Client: The target is the Fibronectin type III domain-containing protein from Pseudarthrobacter sp. NBSH8, possibly one domain of it, and the binder is a nanobody. Every structure and every outcome discussed here is computed; none has been measured in an experiment.
Target sequence: MRVCQGPRGAVVKVQGKSLLASWTAPASDGGFPVTDYLIGTSTDGVNWRTFGDGVSTAPNTKITGLLGKTEYLVRIAAVSEPGTGAWLTTTATTK
Starting nanobody, numbered sequentially from its first residue: QVQLVESGGGLVQPGRSLRLSCAASGYSIKNYAMAWYRQAPGKQRELVASILPSGTAGYADSVKGRFTISRDNGKNTVYLQMNSLKPEDTAVYYCNVPDKDYWGQGTQVTVSS

The predicted pose of the binder on its target:
């Protein structure tokens, strides 16, 4: 079984202590439909927290529960029946 | 055309130090995270260190306290200072831009008595 390719074209808009992330669905789902996206955040690139926004196939989310004036890495992966696909990583700083 | 060129590897005795450099061209690193990975023969490539645009750094447990990642945005260069080297640090070291999936060619570090 093959997992999805990574999402593409991530854009993160800063909204105070929240980050509005949007992206384009992967170019290939590996033969299985995308059923969810996983969102992770990190302040050091090594330790990651999964952001729980519920199960959704929407290619966007509002990431909340973040510290203000803090630099974050944000990573996004598509999920399908075989599992979690490749991560797309980008950076944003909260206000 | 984006290039990442690693340098500074070599053969050293255990307990010694090396400093690796990663010079980027065709791409400004100043607003992007940078990372060092390593791959020993027969093993999977592993994250060694990461540095955010602000200079905030993270390290794999196996290298904490011994390795330091840094960046010089004016020189478009990332560094890995490796102190107290052990034979287990022997690997090809790769510079990486996670956001763009850009990789250098690697530089060999060999720690042997």
């Amino acid at each position: 079984m093959r997992v999805c390719q990574g999402p593409r074209g991530a854009v993160v808009k800063v909204q105070g202590k929240s980050l509005l992330a949007s992206w384009t669905a992967p170019a290939s789902d590996g033969g299985f439909p995308v059923t969810d996206y996983l969102i992770g955040t990190s302040t050091d690139g090594v330790n990651w927290r999964t952001f729980g926004d519920g199960v959704s196939t929407a290619p966007n989310t509002k990431i909340t529960g973040l510290l203000g004036k803090t630099e974050y890495l944000v990573r996004i992966a598509a999920v399908s029946e075989p599992g979690t696909g490749a991560w797309l990583t980008t950076t944003a700083t909260t206000k | 055309q984006v290039q990442l060129v690693e340098s500074g590897g070599g053969l050293v005795q255990p307990g010694r130090s090396l400093r690796l450099s990663c010079a980027a061209s065709g791409y400004s690193i100043k607003n992007y995270a940078m990372a060092w990975y390593r791959q020993a023969p027969g093993k999977q490539r592993e994250l060694v260190a990461s540095i955010l645009p602000s200079g905030t750094a993270g390290y794999a447990d196996s290298v904490k306290g011994r390795f330091t990642i840094s960046r010089d945005n004016g020189k478009n260069t990332v560094y890995l200072q490796m102190n107290s080297l052990k034979p287990e640090d022997t690997a090809v070291y790769y510079c990486n831009v996670p956001d763009k999936d850009y990789w250098g060619q690697g530089t060999q570090v060999t720690v042997s008595s």

Client: Take S54→K first, in CDR2, the second of the nanobody's three binding loops. What does it do?

Consultant: The mutant is predicted to bind about as well as the starting design, so the start remains the best design so far. In the model, the binder's S54 bonds to the target's E71 twice, with a hydrogen bond from its backbone and another from its side chain. K54 keeps the backbone bond, but its side chain now rests against E71 instead of hydrogen-bonding to it. Lysine's positive charge suits the negative E71, which may offset the lost bond. Nearby, the binder's A33 gains a contact with the target's L73, and its L52 gains one with T43.

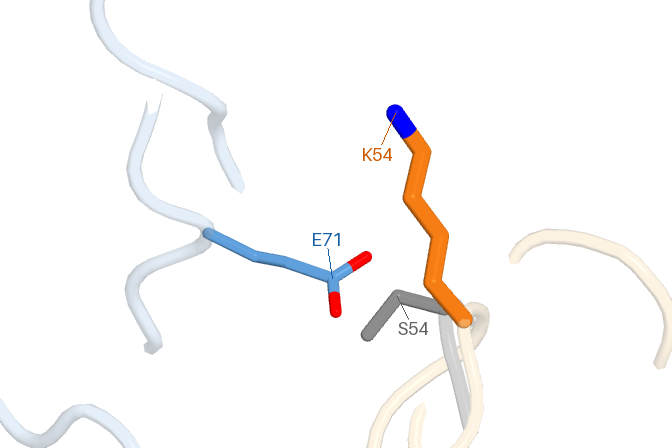
Close-up of S54→K, with the old side chain in gray, the new one in orange and the target's E71 in blue. Dashes in these pictures mark polar contacts in a single prediction; the text counts only contacts that most of the models share.

Client: Now Y59→V, near the end of CDR2, made in the starting design. Does swapping a large aromatic side chain for a small nonpolar one matter?

Consultant: Yes, this mutant is predicted to bind better, and V59 is carried forward. The contacts don't show why. Y59 only grazes the target's V46 in the model, and V59 does the same. The gain is plain in the ranking but unexplained at the interface.

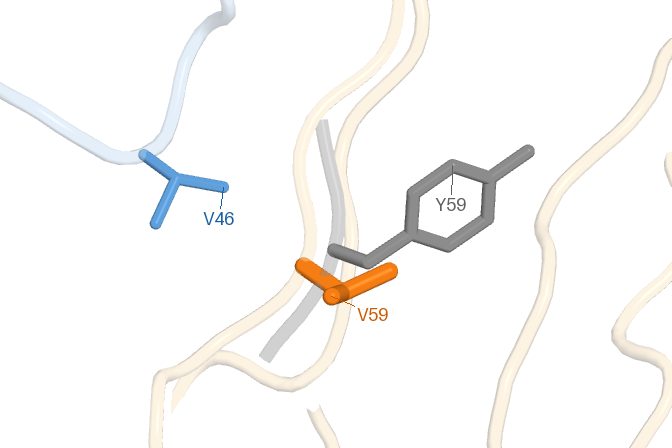
Close-up of Y59→V beside the target's V46.

Client: What about T56→V/V59→Y, which changes a second CDR2 position and puts the tyrosine back?

Consultant: It is predicted to bind far worse, so the best design so far keeps T56 and V59. Before the change, T56 lightly touches the target's T43 and E71, and V59 lightly touches V46. Afterwards the model can't place the nanobody on the target with confidence, so there are no new contacts to read. Restoring Y59 alone would simply recreate the starting design, which trails by less than this. That hints that V56 adds to the harm here, though no mutant tests it alone.

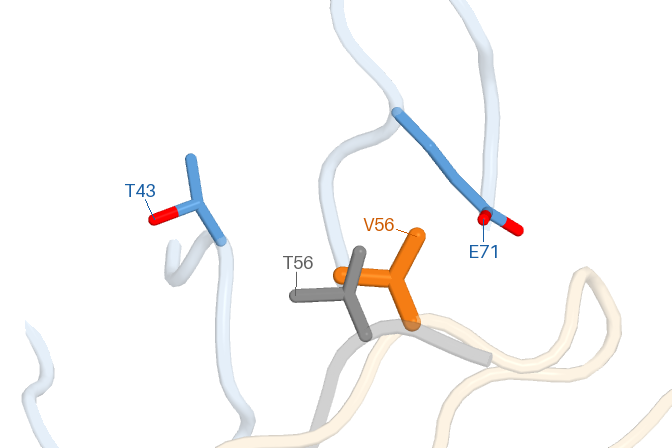
Close-up of T56→V with the target's T43 and E71.

Client: Next is P53→A, also in CDR2. What happens when the proline's ring is removed?

Consultant: Very little: the mutant is predicted to bind about equally well, and P53 stays. The contacts do change, however. P53 has slight contact with the target's E71 and T91, whereas A53 makes a hydrogen bond to E71 from its backbone. Proline's ring restricts hydrogen bonding by its own backbone, so alanine probably makes this bond possible. It brings no clear predicted advantage.

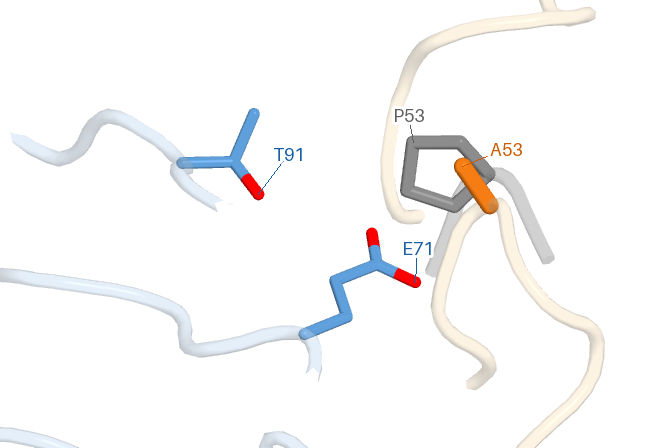
Close-up of P53→A with the target's E71 and T91.

Client: Consider a broader change, A33→W/L52→Y/P53→I/P98→H. It touches CDR1, CDR2 and CDR3 together.

Consultant: This mutant is predicted to bind far worse, and none of its mutations is kept. In the best design so far, A33 brushes the target's L73 and T91, L52 lies against D44, E71 and L73, P53 brushes E71 and T91, and P98 sits against T89. With all four replaced, the model loses any dependable placement. Tryptophan is much bulkier than alanine and may not fit at position 33, but four simultaneous mutations leave the blame unassigned.

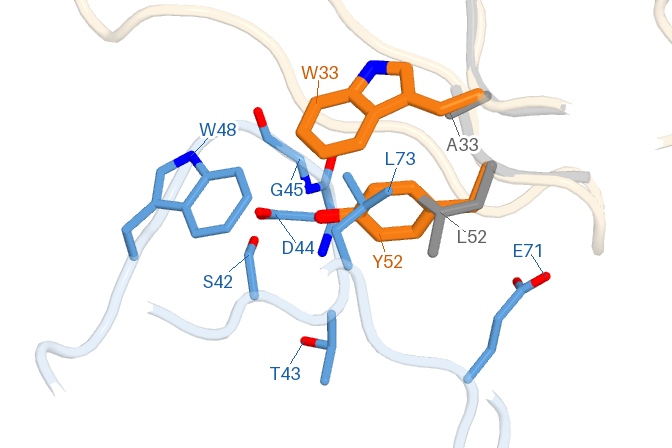
Close-up of A33→W and L52→Y, with the variant laid onto the earlier design's pose and the target's S42, T43, D44, G45, W48, E71 and L73 shown.

Client: And A33→S/D99→T? Serine is nearly as small as alanine, and position 99 is in CDR3.

Consultant: Even so, it is predicted to bind far worse, and the best design so far is unchanged. D99 matters in the earlier model, where it hydrogen-bonds to the target's T90 and packs against it. A33 has only light contact with L73 and T91. The mutant yields no trustworthy pose. Threonine lacks aspartate's negative charge, which may weaken the hold on T90, but S33 could also contribute.

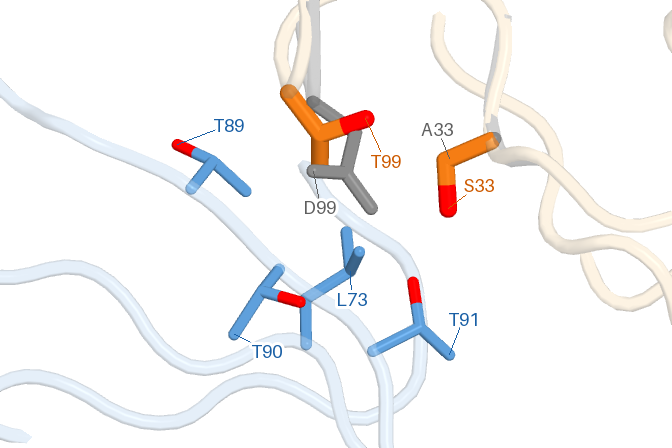
Close-up of A33→S and D99→T, with the variant laid onto the earlier design's pose and the target's L73, T89, T90 and T91 shown.

Client: Then try A33→L/P98→Q, with a larger nonpolar side chain in CDR1 and a polar one in CDR3.

Consultant: The prediction is again far worse binding, so A33 and P98 both stay. A33 touches L73 and T91 lightly, while P98 packs against T89. Once both are changed, the predicted complex is too uncertain to interpret. Leucine's extra bulk at 33 is one possible cause and glutamine's polarity at 98 another; the pair can't separate them.

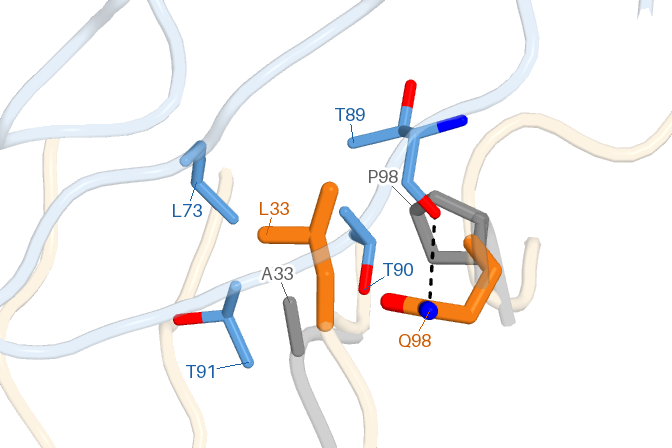
Close-up of A33→L and P98→Q with the target's L73, T89, T90 and T91.

Client: What does S54→N/D99→S do? It leaves A33 alone.

Consultant: It is predicted to bind far worse and is not carried forward. S54 supplies two hydrogen bonds to the target's E71, one from its backbone and one from its side chain, while D99 bonds to T90 and packs on it. The mutant has no reliable pose in which to see what replaces them. Serine at 99 is shorter than aspartate and uncharged, so a weaker grip on T90 is plausible. N54 changes at the same time, so that remains a guess.

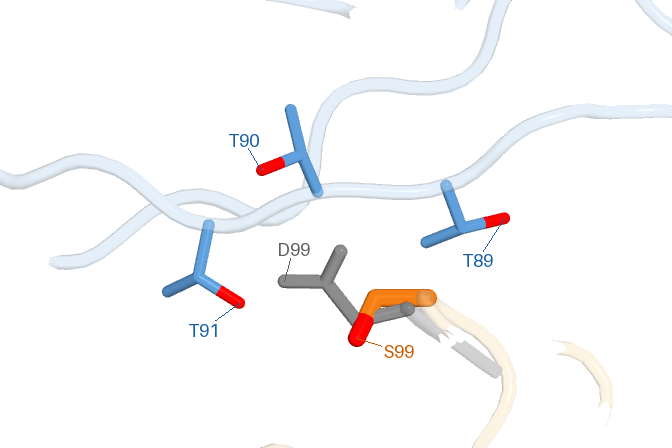
Close-up of D99→S, with the variant laid onto the earlier design's pose and the target's T89, T90 and T91 shown.

Client: How about S50→A/P98→I, one mutation in CDR2 and one in CDR3?

Consultant: This mutant is predicted to bind better, and both mutations join the best design so far. A50 still packs on the target's G45, as S50 does, and I98 still packs on T89, as P98 does. Elsewhere, A33 now settles against L73, while D99 loses its packing on T90. Both new side chains are nonpolar, which may suit these close contacts, but the pair doesn't show which mutation helps.

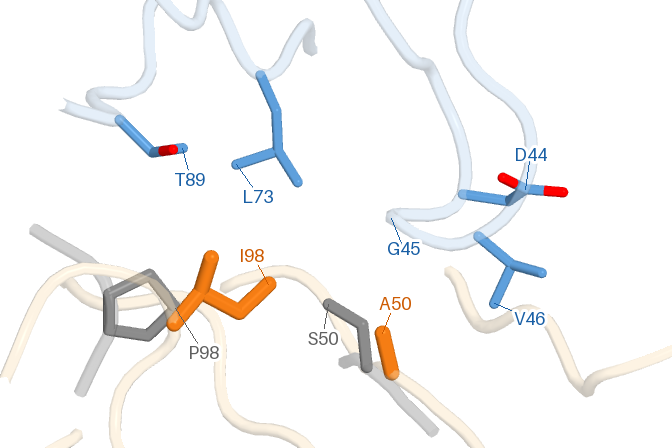
Close-up of S50→A and P98→I with the target's D44, G45, V46, L73 and T89.

Client: With those in place, what about G58→S, a single mutation in CDR2?

Consultant: It is predicted to bind far worse, and G58 stays. Here the result belongs to one mutation. G58 forms a hydrogen bond with the target's D44, backbone to backbone, and the mutant no longer gives a confident pose. Glycine has no side chain, so even serine's small one may be too much in this spot.

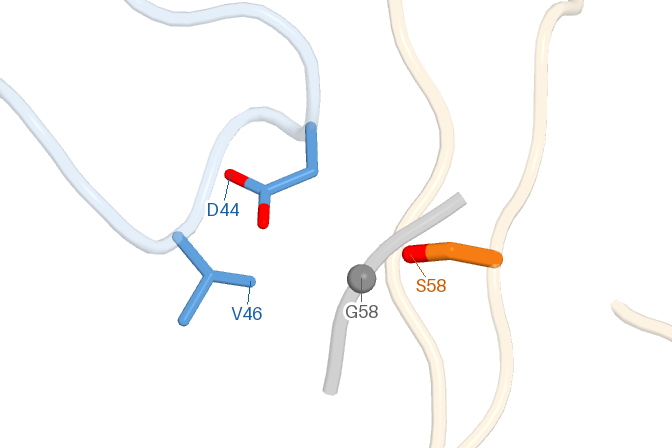
Close-up of G58→S with the target's D44 and V46.

Client: Does P53→A behave differently now that positions 50 and 98 have changed?

Consultant: No, it is again predicted to bind about equally well, and P53 remains in the best design so far. P53 now packs on the target's T91; A53 gives that up and hydrogen-bonds to E71 through its backbone. As before, losing proline's ring probably permits the bond, and the trade appears even.

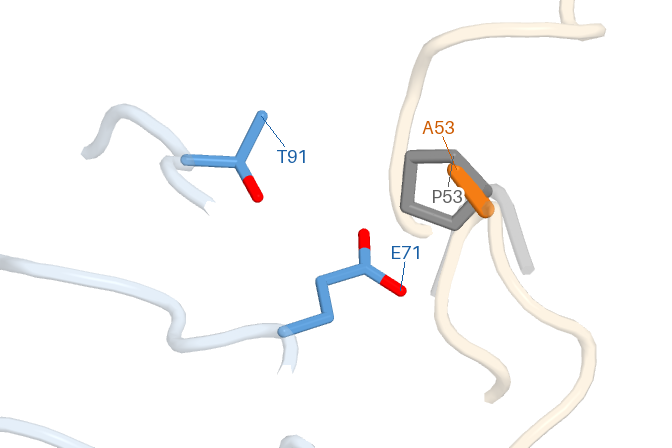
Close-up of P53→A, made in the design carrying A50 and I98, with the target's E71 and T91.

Client: And T56→V/I98→L? Both replacements are nonpolar.

Consultant: The mutant is predicted to bind on a par with the best design so far, which therefore stands. V56 keeps the faint contact that T56 has with the target's T43. I98 packs on T89, whereas L98 leaves it for light contacts with G45, W48 and L73. Leucine is as nonpolar as isoleucine, which may be why the shift costs little. V56 is evidently tolerable in this setting, unlike in the earlier mutant that also restored Y59.

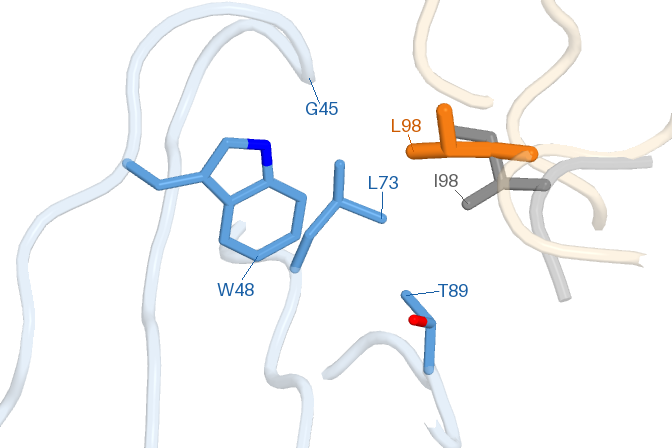
Close-up of I98→L with the target's G45, W48, L73 and T89.

Client: Now S28→T/N31→D/P53→A/D99→E, with two mutations in CDR1, one in CDR2 and one in CDR3.

Consultant: It is predicted to bind better, and all four mutations are carried forward. Position 28 has no steady contact with the target before or after, and D31 loses the slight touch N31 has on T91. A53 swaps packing on T91 for a backbone hydrogen bond to E71. The clearest change is at 99: D99 packs on T89, while E99 packs on T90 and T91 and its side chain hydrogen-bonds to the backbone of T91. Glutamate keeps the negative charge on a longer side chain, which may help it reach. P53→A alone makes little predicted difference, so the gain probably involves the other mutations, but none is isolated.

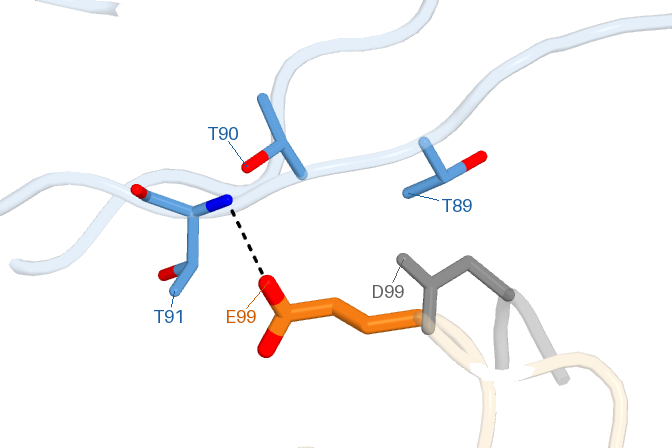
Close-up of D99→E, with the old binder laid onto the new pose and the target's T89, T90 and T91 shown.

Client: Starting from that design, what does A53→H/T56→D do?

Consultant: It is predicted to bind far worse, so A53 and T56 stay. H53 does engage the target's E71, packing on it and hydrogen-bonding through its side chain, but A53's backbone bond is gone. T56 packs on D44, while D56 only skims T43. E99 also loses its bond to the backbone of T91. A negative D56 near the negative D44 is probably unfavorable, though H53 may share the blame.

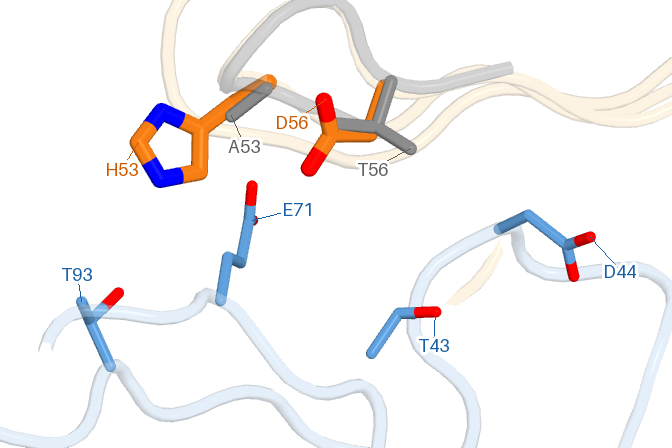
Close-up of A53→H and T56→D with the target's T43, D44, E71 and T93.

Client: A33→I changes only the CDR1 alanine. What is its effect?

Consultant: Alone, it is predicted to make binding far worse, and A33 is retained. A33 packs on the target's L73; with I33, the model finds no pose it can support. Isoleucine is nonpolar too, so its greater bulk is the likelier problem.

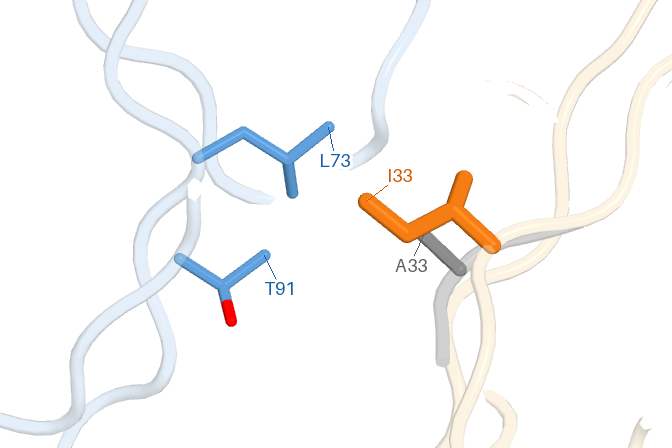
Close-up of A33→I with the target's L73 and T91.

Client: And A33→M/L52→R/S54→Y/I98→V?

Consultant: This one is predicted to bind far worse too, and nothing from it is kept. It replaces A33, which packs on L73; L52, which packs on T43, D44, E71 and L73; S54, which packs on E71 and hydrogen-bonds to it through both backbone and side chain; and I98, which packs on T89. No confident arrangement survives. Methionine's bulk at 33 may contribute, as isoleucine's seems to, but the four effects can't be separated.

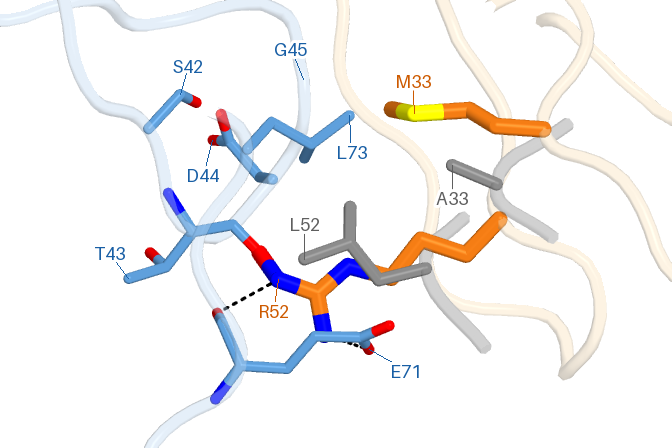
Close-up of A33→M and L52→R with the target's S42, T43, D44, G45, E71 and L73.

Client: Which design is best overall, then?

Consultant: The one that gains S28→T/N31→D/P53→A/D99→E, on top of Y59→V and S50→A/P98→I. It is predicted to bind far better than the starting design, though its modelled interface earns only moderate confidence.
Final sequence: QVQLVESGGGLVQPGRSLRLSCAASGYTIKDYAMAWYRQAPGKQRELVAAILASGTAGVADSVKGRFTISRDNGKNTVYLQMNSLKPEDTAVYYCNVIEKDYWGQGTQVTVSS

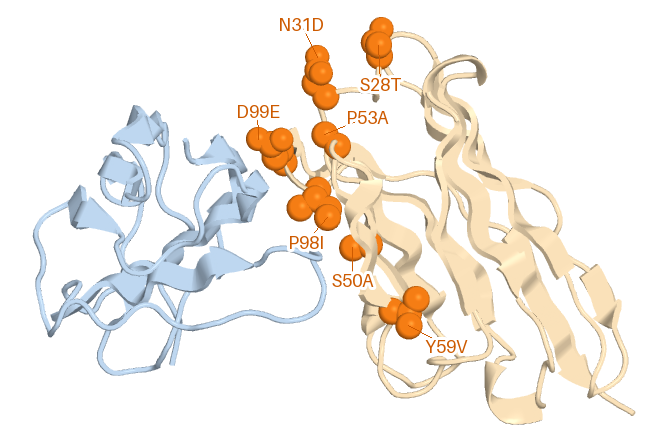
The whole final complex, with the target in pale blue, the binder in pale orange and the side chains that differ from the start as orange spheres.

Client: So what does this target want from a binder?

Consultant: The predictions favor a CDR2 that fits closely against the target's E71, L73 and the loop from T43 to V46, with CDR3 covering T89 to T91.

In CDR2, they favor a small residue at 50 against G45, and L52 across T43, D44, E71 and L73, though its replacements are tested only in groups. S54 bonds well to E71, and lysine is a tolerable substitute. At 53, alanine and proline are about equal. T56 is a sound choice; valine gives mixed results, and an acid facing D44 is best avoided. Keep G58 free of a side chain, and prefer V59 to Y59, although the contacts don't say why. The framework's L47 packs on V46 and is never varied.

In CDR1, keep A33: isoleucine alone is predicted to be very damaging, and every other replacement fails in company. In CDR3, a nonpolar residue such as isoleucine suits 98 beside T89, and a negative one suits 99, where glutamate reaches T90 and T91. Uncharged serine and threonine at 99 appear only in failing combinations, so the case against them is suggestive rather than settled.